The target is subunit F of a bacterial V-type ATP synthase.

Target sequence: MANKIAAIGKRDAILPYKAIGVEIYITEEKNEFKTIIEKLVKEEYAIVLVTEEIAEKYADIIKEYNEYMIPSIIPVPGTEGSTGYGARRLREAVKKAVGADIYAE

Starting nanobody, numbered sequentially along the chain: QVQLVESGGGVVQPGRSLRLSCAASGSISRIDIMGWYRQAPGKQRELVASITSSDGSTNYADSVKGRFTISRDNSKNTMYLQMNSLKPEDTAVYYCYALIKDDDDGDGNVQEIYWGQGTQVTVSS

Co-folded model of the target and the binder:
Amino acid sequence: MANKIAAIGKRDAILPYKAIGVEIYITEEKNEFKTIIEKLVKEEYAIVLVTEEIAEKYADIIKEYNEYMIPSIIPVPGTEGSTGYGARRLREAVKKAVGADIYAE
Amino acid sequence: QVQLVESGGGVVQPGRSLRLSCAASGSISRIDIMGWYRQAPGKQRELVASITSSDGSTNYADSVKGRFTISRDNSKNTMYLQMNSLKPEDTAVYYCYALIKDDDDGDGNVQEIYWGQGTQVTVSS
């Protein structure tokens, strides 16, 4: 069984993944993203790469699919480089765990 | 380049019917999904109906189930929305959309959603 991989985002950010056989879905718009994600879930894709800005912007939509276990939705850098989304999530988790008063600047 | 053109909108009385058409043209390798969104004044665009090319499966918003029927003529890259028992709440601009694998670059792994210009449907008492 072949594992299917797709990438969603701005053309310039995700087009390079085409060279390694990844299916490319170009969008920045919410309703387009919903349409694409539902197709990819229905067709049982294993991995869906999503640019960081889109992953952050549509986190509520992505959260609905956390229950499916598959596809694995993985943030990747966009055309503007990393947005720091992953780092912020880690920082917020650490902050919550330790009662987060790290105020020294 | 790909273009989607809607037709069939208009003004009708409640309880009447309309049939919308959407024709796709241009450099098209494959159309994976076609469908309709609508947008009423002051509201966000919402899905109305869609049809998947691979298995012909359809999806409908709850508000239109049993009243609207989506169909597709693959020989003409044309999709239809039969809208029966129209209600004032169905008043909106209706946009067709399609998820298309274009063939401009020749390998077909790039897919993008295209939208039509919109056609107005008005249901007034």

All structures and outcomes here come from computer prediction, not laboratory measurement.

## Design 1: D32G, S57T and N109T

Together, D32G in CDR1, S57T in CDR2 and N109T in CDR3 are predicted to diminish binding sharply. In the baseline, initially the starting nanobody, Asp32 rests against target Lys39, Ser57 hydrogen-bonds to target Lys42, and Asn109 pairs its backbone with target Ile24. The variant has no reliable binding geometry, and no single replacement can be blamed.

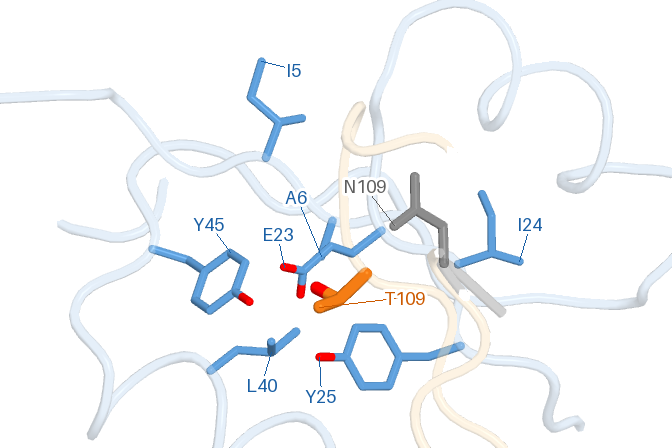
N109T overlaid on the earlier pose near target Glu23, Ile24 and Tyr25, with the old side chain gray, the new one orange and target residues blue. Dashes in these pictures mark polar contacts in a single prediction; some don't hold up in repeat predictions, and the text doesn't count them.

## Design 2: Y97G

Y97G, at the base of CDR3, gives a much poorer predicted binder. Tyr97 only grazes target Thr35, yet without its ring the model cannot place the nanobody confidently. So little contact does not explain the loss; the ring may support the binder's own structure.

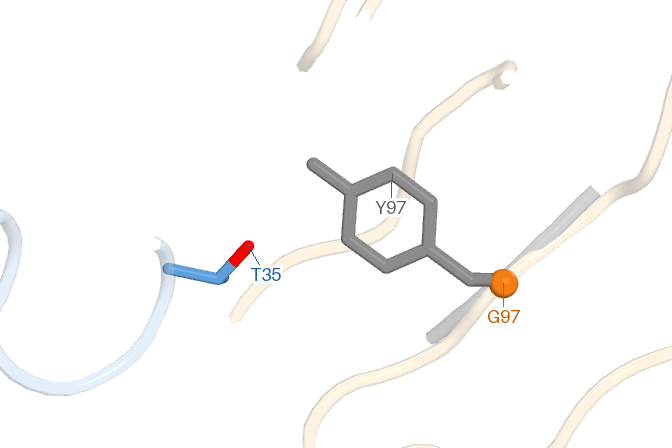
Y97G overlaid on the earlier pose, beside target Thr35.

## Design 3: T52D, D55Q and I113T

With T52D and D55Q in CDR2 and I113T in CDR3, predicted binding is greatly reduced. Baseline Thr52 brushes target Lys42, Asp55 forms a salt bridge with it, and Ile113 lies against target Glu32, Thr35 and Ile36. No dependable complex emerges. Moving a negative charge and shrinking a hydrophobic side chain could each contribute.

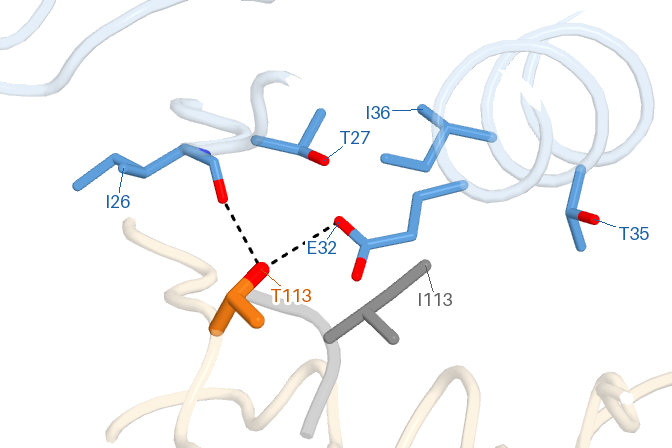
I113T with target Ile26, Glu32, Thr35 and Ile36.

## Design 4: Q111N

Q111N in CDR3 is predicted to boost binding. Both residues pair their backbone with target Ile24 and Ile26 and lie against target Tyr25. Asn111 trades a hydrogen bond to Tyr25 for one to the Ile24 backbone, so the shorter amide may secure the target's strand better. The gain comes despite a lost salt bridge between binder Asp105 and target Lys18. This design becomes the baseline.

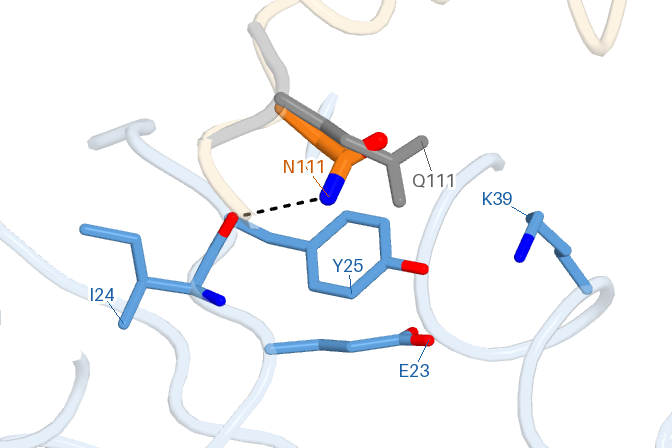
Q111N with target Glu23, Ile24 and Tyr25.

## Design 5: I33K

The CDR1 replacement I33K is expected to make a weaker binder. Ile33 sits against target Thr35, which lysine scarcely reaches. Binder Tyr37 and Tyr97 gain contact with Thr35, but binder Asp55 loses its salt bridge to target Lys42. A positive charge probably suits this lysine-bearing helix poorly, and Ile33 stays.

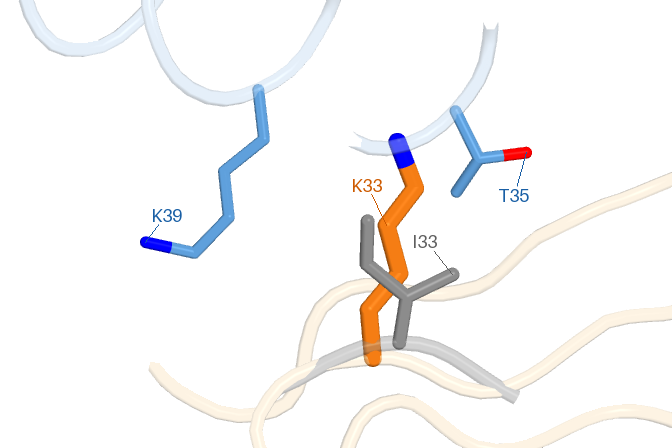
I33K with target Thr35 and Lys39.

## Design 6: L99D, N109D and I113W

Combining L99D, N109D and I113W in CDR3 yields a far poorer predicted binder. Baseline Leu99 nestles against target Tyr25 and Lys39, Asn109 touches target Glu23, and Ile113 fits against the target helix at Thr35 and Ile36. The variant's placement is uncertain. Lost hydrophobic contact, repulsion from Glu23 and crowding by tryptophan are all plausible causes.

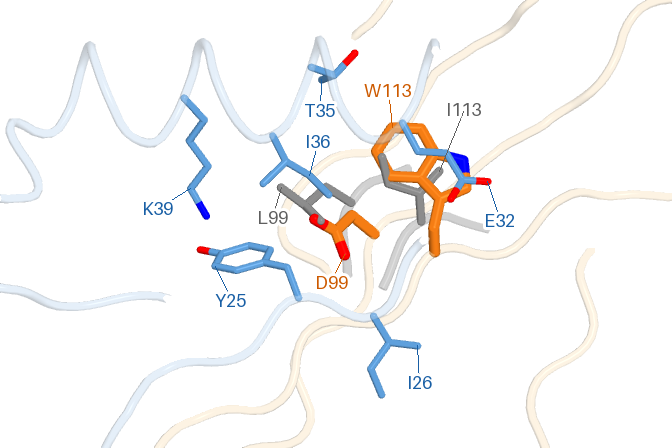
I113W and L99D with target Tyr25, Thr35, Ile36 and Lys39.

## Design 7: D32R, I33P and G108L

D32R and I33P in CDR1, with G108L in CDR3, are predicted to diminish binding severely. In this baseline, Asp32 forms a salt bridge with target Lys39, Ile33 contacts target Thr35, and Gly108 skims target Lys18. No trustworthy complex is modelled. Arginine could repel Lys39, while proline and leucine could restrict their loops.

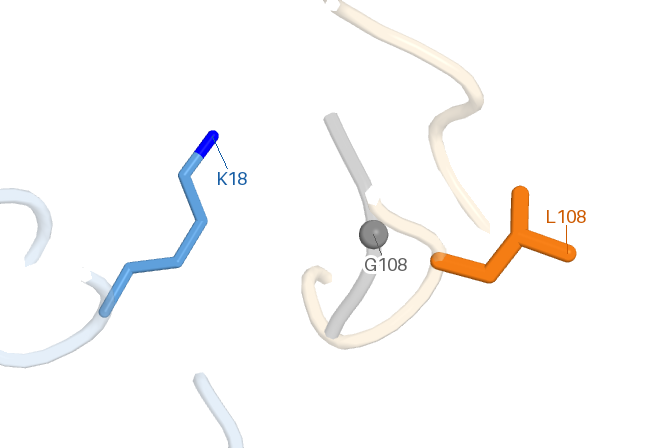
G108L beside target Lys18.

## Design 8: S57E

After S57E in CDR2, predicted binding is essentially unchanged. Serine's hydrogen bond to target Lys42 becomes a salt bridge, while binder Asn109 loses contact with target Glu23. The cost of removing water from charged groups may offset their attraction. The baseline keeps Ser57.

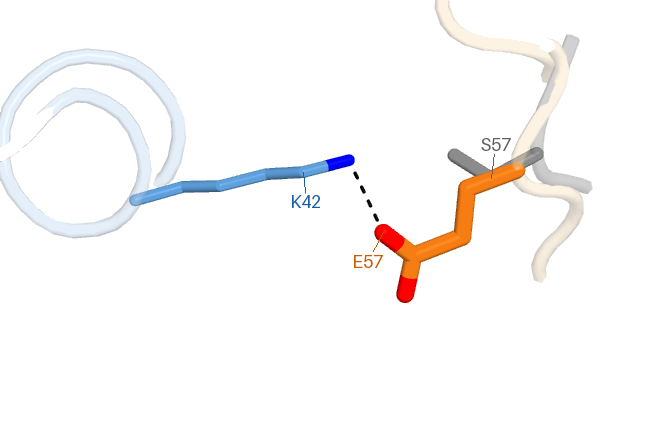
S57E beside target Lys42.

## Design 9: N111T

N111T in CDR3 is expected to give a much weaker binder. Asn111 bonds to the backbone of target Ile24 and Ile26 and rests on target Tyr25; with threonine, no convincing arrangement is found. Since glutamine also supports this strand pairing, the site may need an amide's reach and hydrogen bonding, which short, branched threonine cannot match.

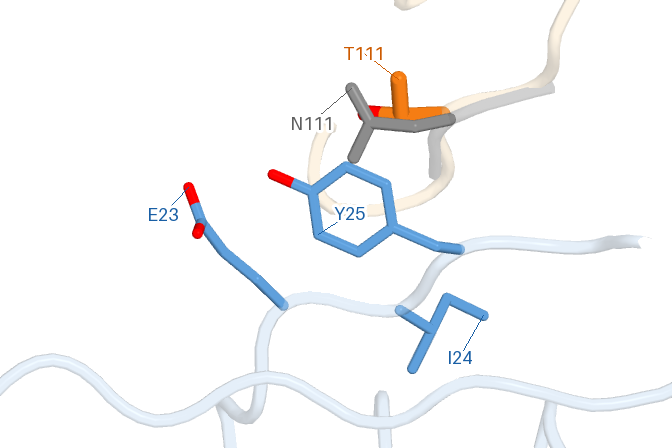
N111T with target Glu23, Ile24 and Tyr25.

## Design 10: S29I, S54R and N109P

With S29I in CDR1, S54R in CDR2 and N109P in CDR3, predicted binding is improved. Binder position 29 makes no lasting target contact before or after, and Arg54 gains only a glancing one with target Glu43. Pro109 preserves asparagine's contact with target Glu23 and backbone bond to target Ile24.

Nearby, binder Asp103 and Asp105 gain salt bridges to target Lys18, and binder Gly108 bonds to its backbone. Proline may stiffen the loop in a favorable shape, although its effect is not isolated. All three replacements enter the baseline.

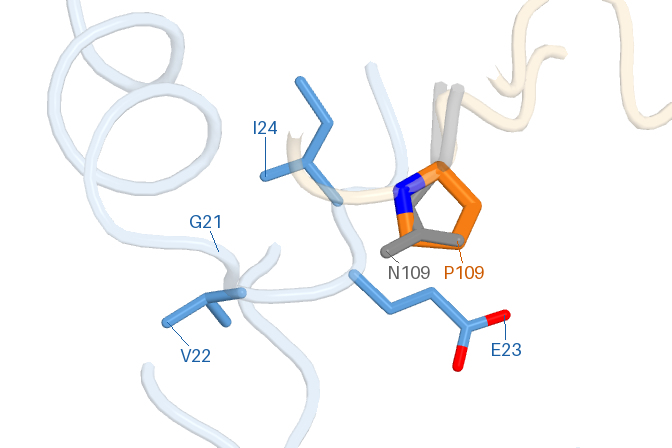
N109P with target Gly21, Val22, Glu23 and Ile24.

## Design 11: Y97H, D105E and G108P

The CDR3 replacements Y97H, D105E and G108P make a much poorer predicted binder. His97 engages target Thr35 more than tyrosine does, but Glu105 loses aspartate's salt bridge to target Lys18. Pro108 touches target Lys18, Gly21 and Val22 without glycine's hydrogen bonds; proline has no backbone NH to donate. Binder Asp103 also releases Lys18, suggesting a disturbed loop.

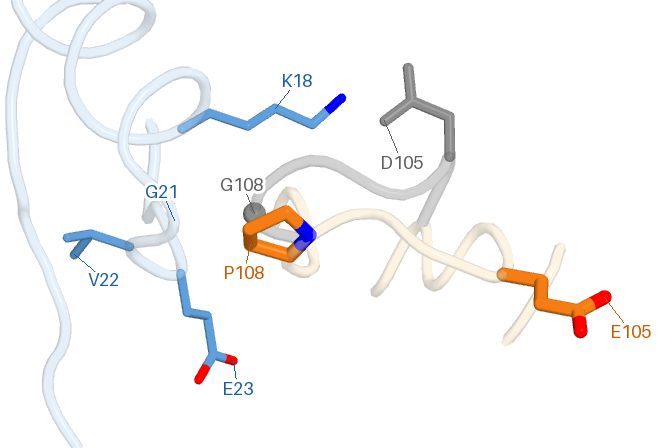
G108P and D105E with target Lys18, Gly21 and Val22.

## Design 12: D103S

D103S in CDR3 is predicted to diminish binding. Aspartate forms a salt bridge with target Lys18, whereas neutral serine makes no persistent target contact. Binder Asp105, Asp107 and Gly108 also lose interactions with Lys18, and new salt bridges from binder Asp104 and Asp107 to target Arg11 do not compensate. Asp103 appears to hold the loop around Lys18, and it is retained.

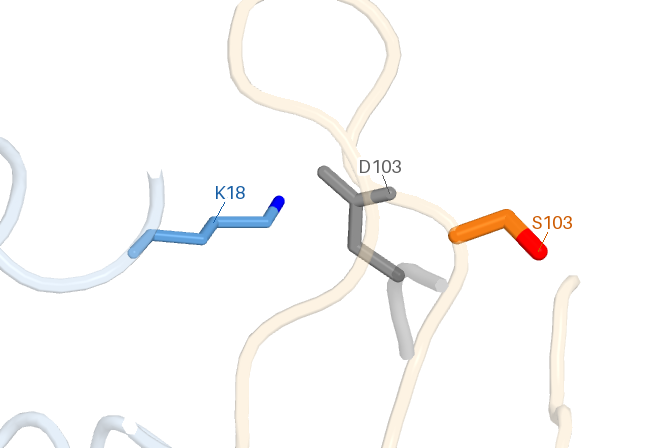
D103S beside target Lys18.

## Design 13: D55E, Y97H and P109R

For D55E in CDR2 with Y97H and P109R in CDR3, predicted binding is greatly reduced. Glu55, like aspartate, only brushes target Lys42, and His97 hydrogen-bonds to target Glu32. Arg109 keeps the backbone bond to target Ile24 but shifts from target Glu23 toward Lys18 and Gly21. Binder Asp103 and Gly108 lose bonds to Lys18, and binder Ser57 releases Lys42. These losses seem to outweigh the new contacts.

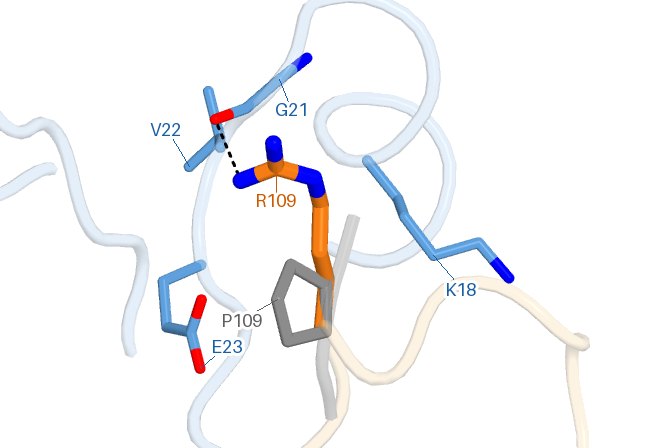
P109R with target Lys18, Gly21 and Glu23.

## Design 14: D107Y

D107Y in CDR3 leaves predicted binding about the same. Asp107 leans on target Lys18 without a salt bridge, which may be why its charge is dispensable. Tyrosine keeps that contact and reaches target Ala19, while binder Asp32 loses its salt bridge to target Lys39. The baseline retains Asp107.

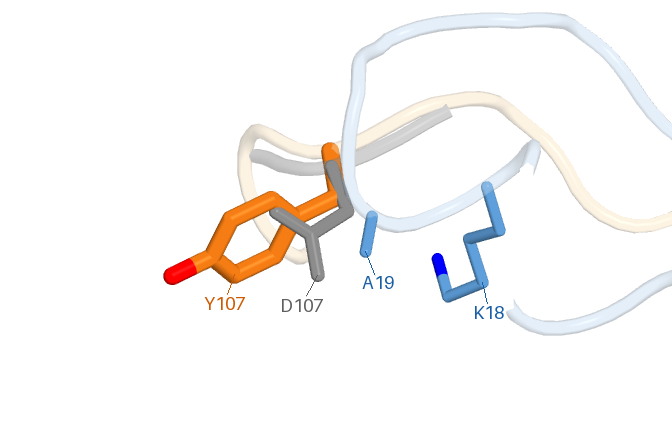
D107Y with target Lys18 and Ala19.

## Design 15: R54K, D105L and G108L

R54K in CDR2, with D105L and G108L in CDR3, is expected to produce a far weaker binder. Lys54 loses arginine's faint contact with target Glu43, and uncharged Leu105 gives up the salt bridge to target Lys18. Leu108 touches target Lys18 and Gly21 but lacks glycine's hydrogen bonds. Binder Asp103 releases Lys18 and binder Pro109 loses its bond to target Ile24, suggesting that the disruption spreads along the loop.

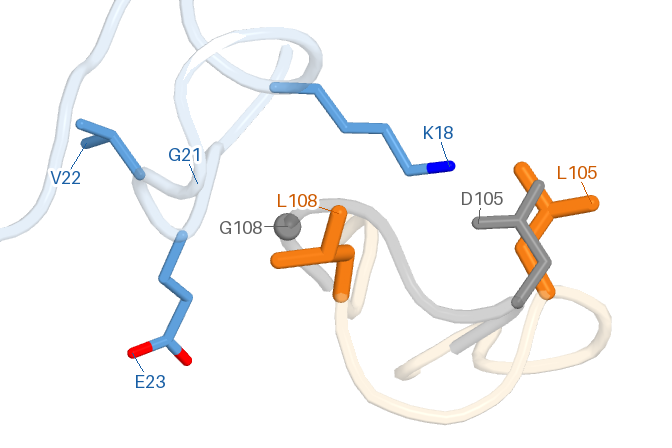
G108L and D105L with target Lys18 and Gly21.

## Design 16: I33L, G108Y and P109W

Together, I33L in CDR1 and G108Y and P109W in CDR3 are predicted to diminish binding greatly. Leu33 contacts target Thr35 in place of Lys39. Tyr108 lies against target Lys18 without glycine's hydrogen bonds, and Trp109 keeps the backbone bond to target Ile24 but leaves target Glu23. Binder Asp103 and Asp105 lose their salt bridges to Lys18, perhaps because the bulky rings reshape the loop.

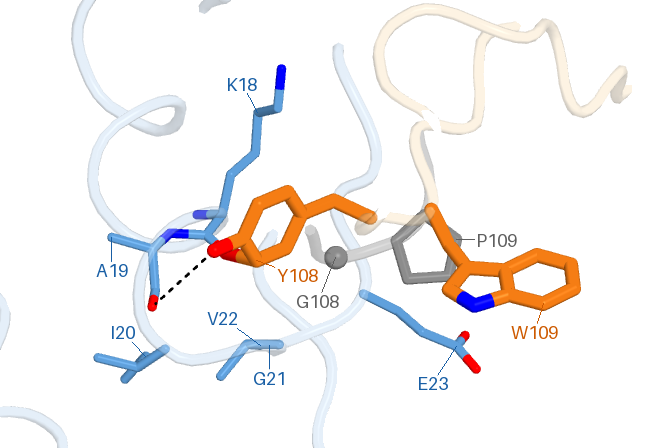
G108Y and P109W with target Lys18, Gly21 and Glu23.

## What the predictions favor

The best overall is design 10, carrying S29I, S54R, N109P and Q111N. It is a far better predicted binder than the starting nanobody, with a confidently modelled interface.

Final sequence: QVQLVESGGGVVQPGRSLRLSCAASGSIIRIDIMGWYRQAPGKQRELVASITSRDGSTNYADSVKGRFTISRDNSKNTMYLQMNSLKPEDTAVYYCYALIKDDDDGDGPVNEIYWGQGTQVTVSS

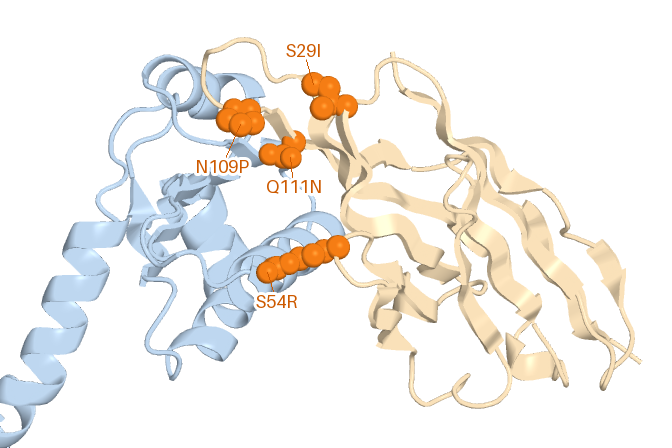
The final complex, with the target pale blue, the binder pale orange and side chains that differ from the start as orange spheres.

The predictions favor a CDR3 that pairs with the target strand from Ile24 to Ile26. Binder position 111 does best with asparagine, less well with glutamine and poorly with threonine. Around it, Pro109 and Val110 supply compact nonpolar surfaces, and Glu112 forms a salt bridge with target Arg11.

Target Lys18 appears to want aspartates at binder positions 103 and 105 and backbone bonds from Gly108, while position 107 tolerates tyrosine. Only Asp103 is tested alone among those bonding residues, but every design replacing Gly108 fares far worse.

Along the target helix from Asn31 to Lys42, the modelled interface uses hydrophobic Ile33, Leu99 and Ile113 and aromatic Tyr37 and Trp115 from the binder. Binder Asp32 pairs with target Lys39, and either serine or glutamate at binder position 57 suits target Lys42.

The predictions argue against lysine at binder position 33, glycine at 97, and added bulk or contacts that come at the expense of the strand pairing or the hold on target Lys18.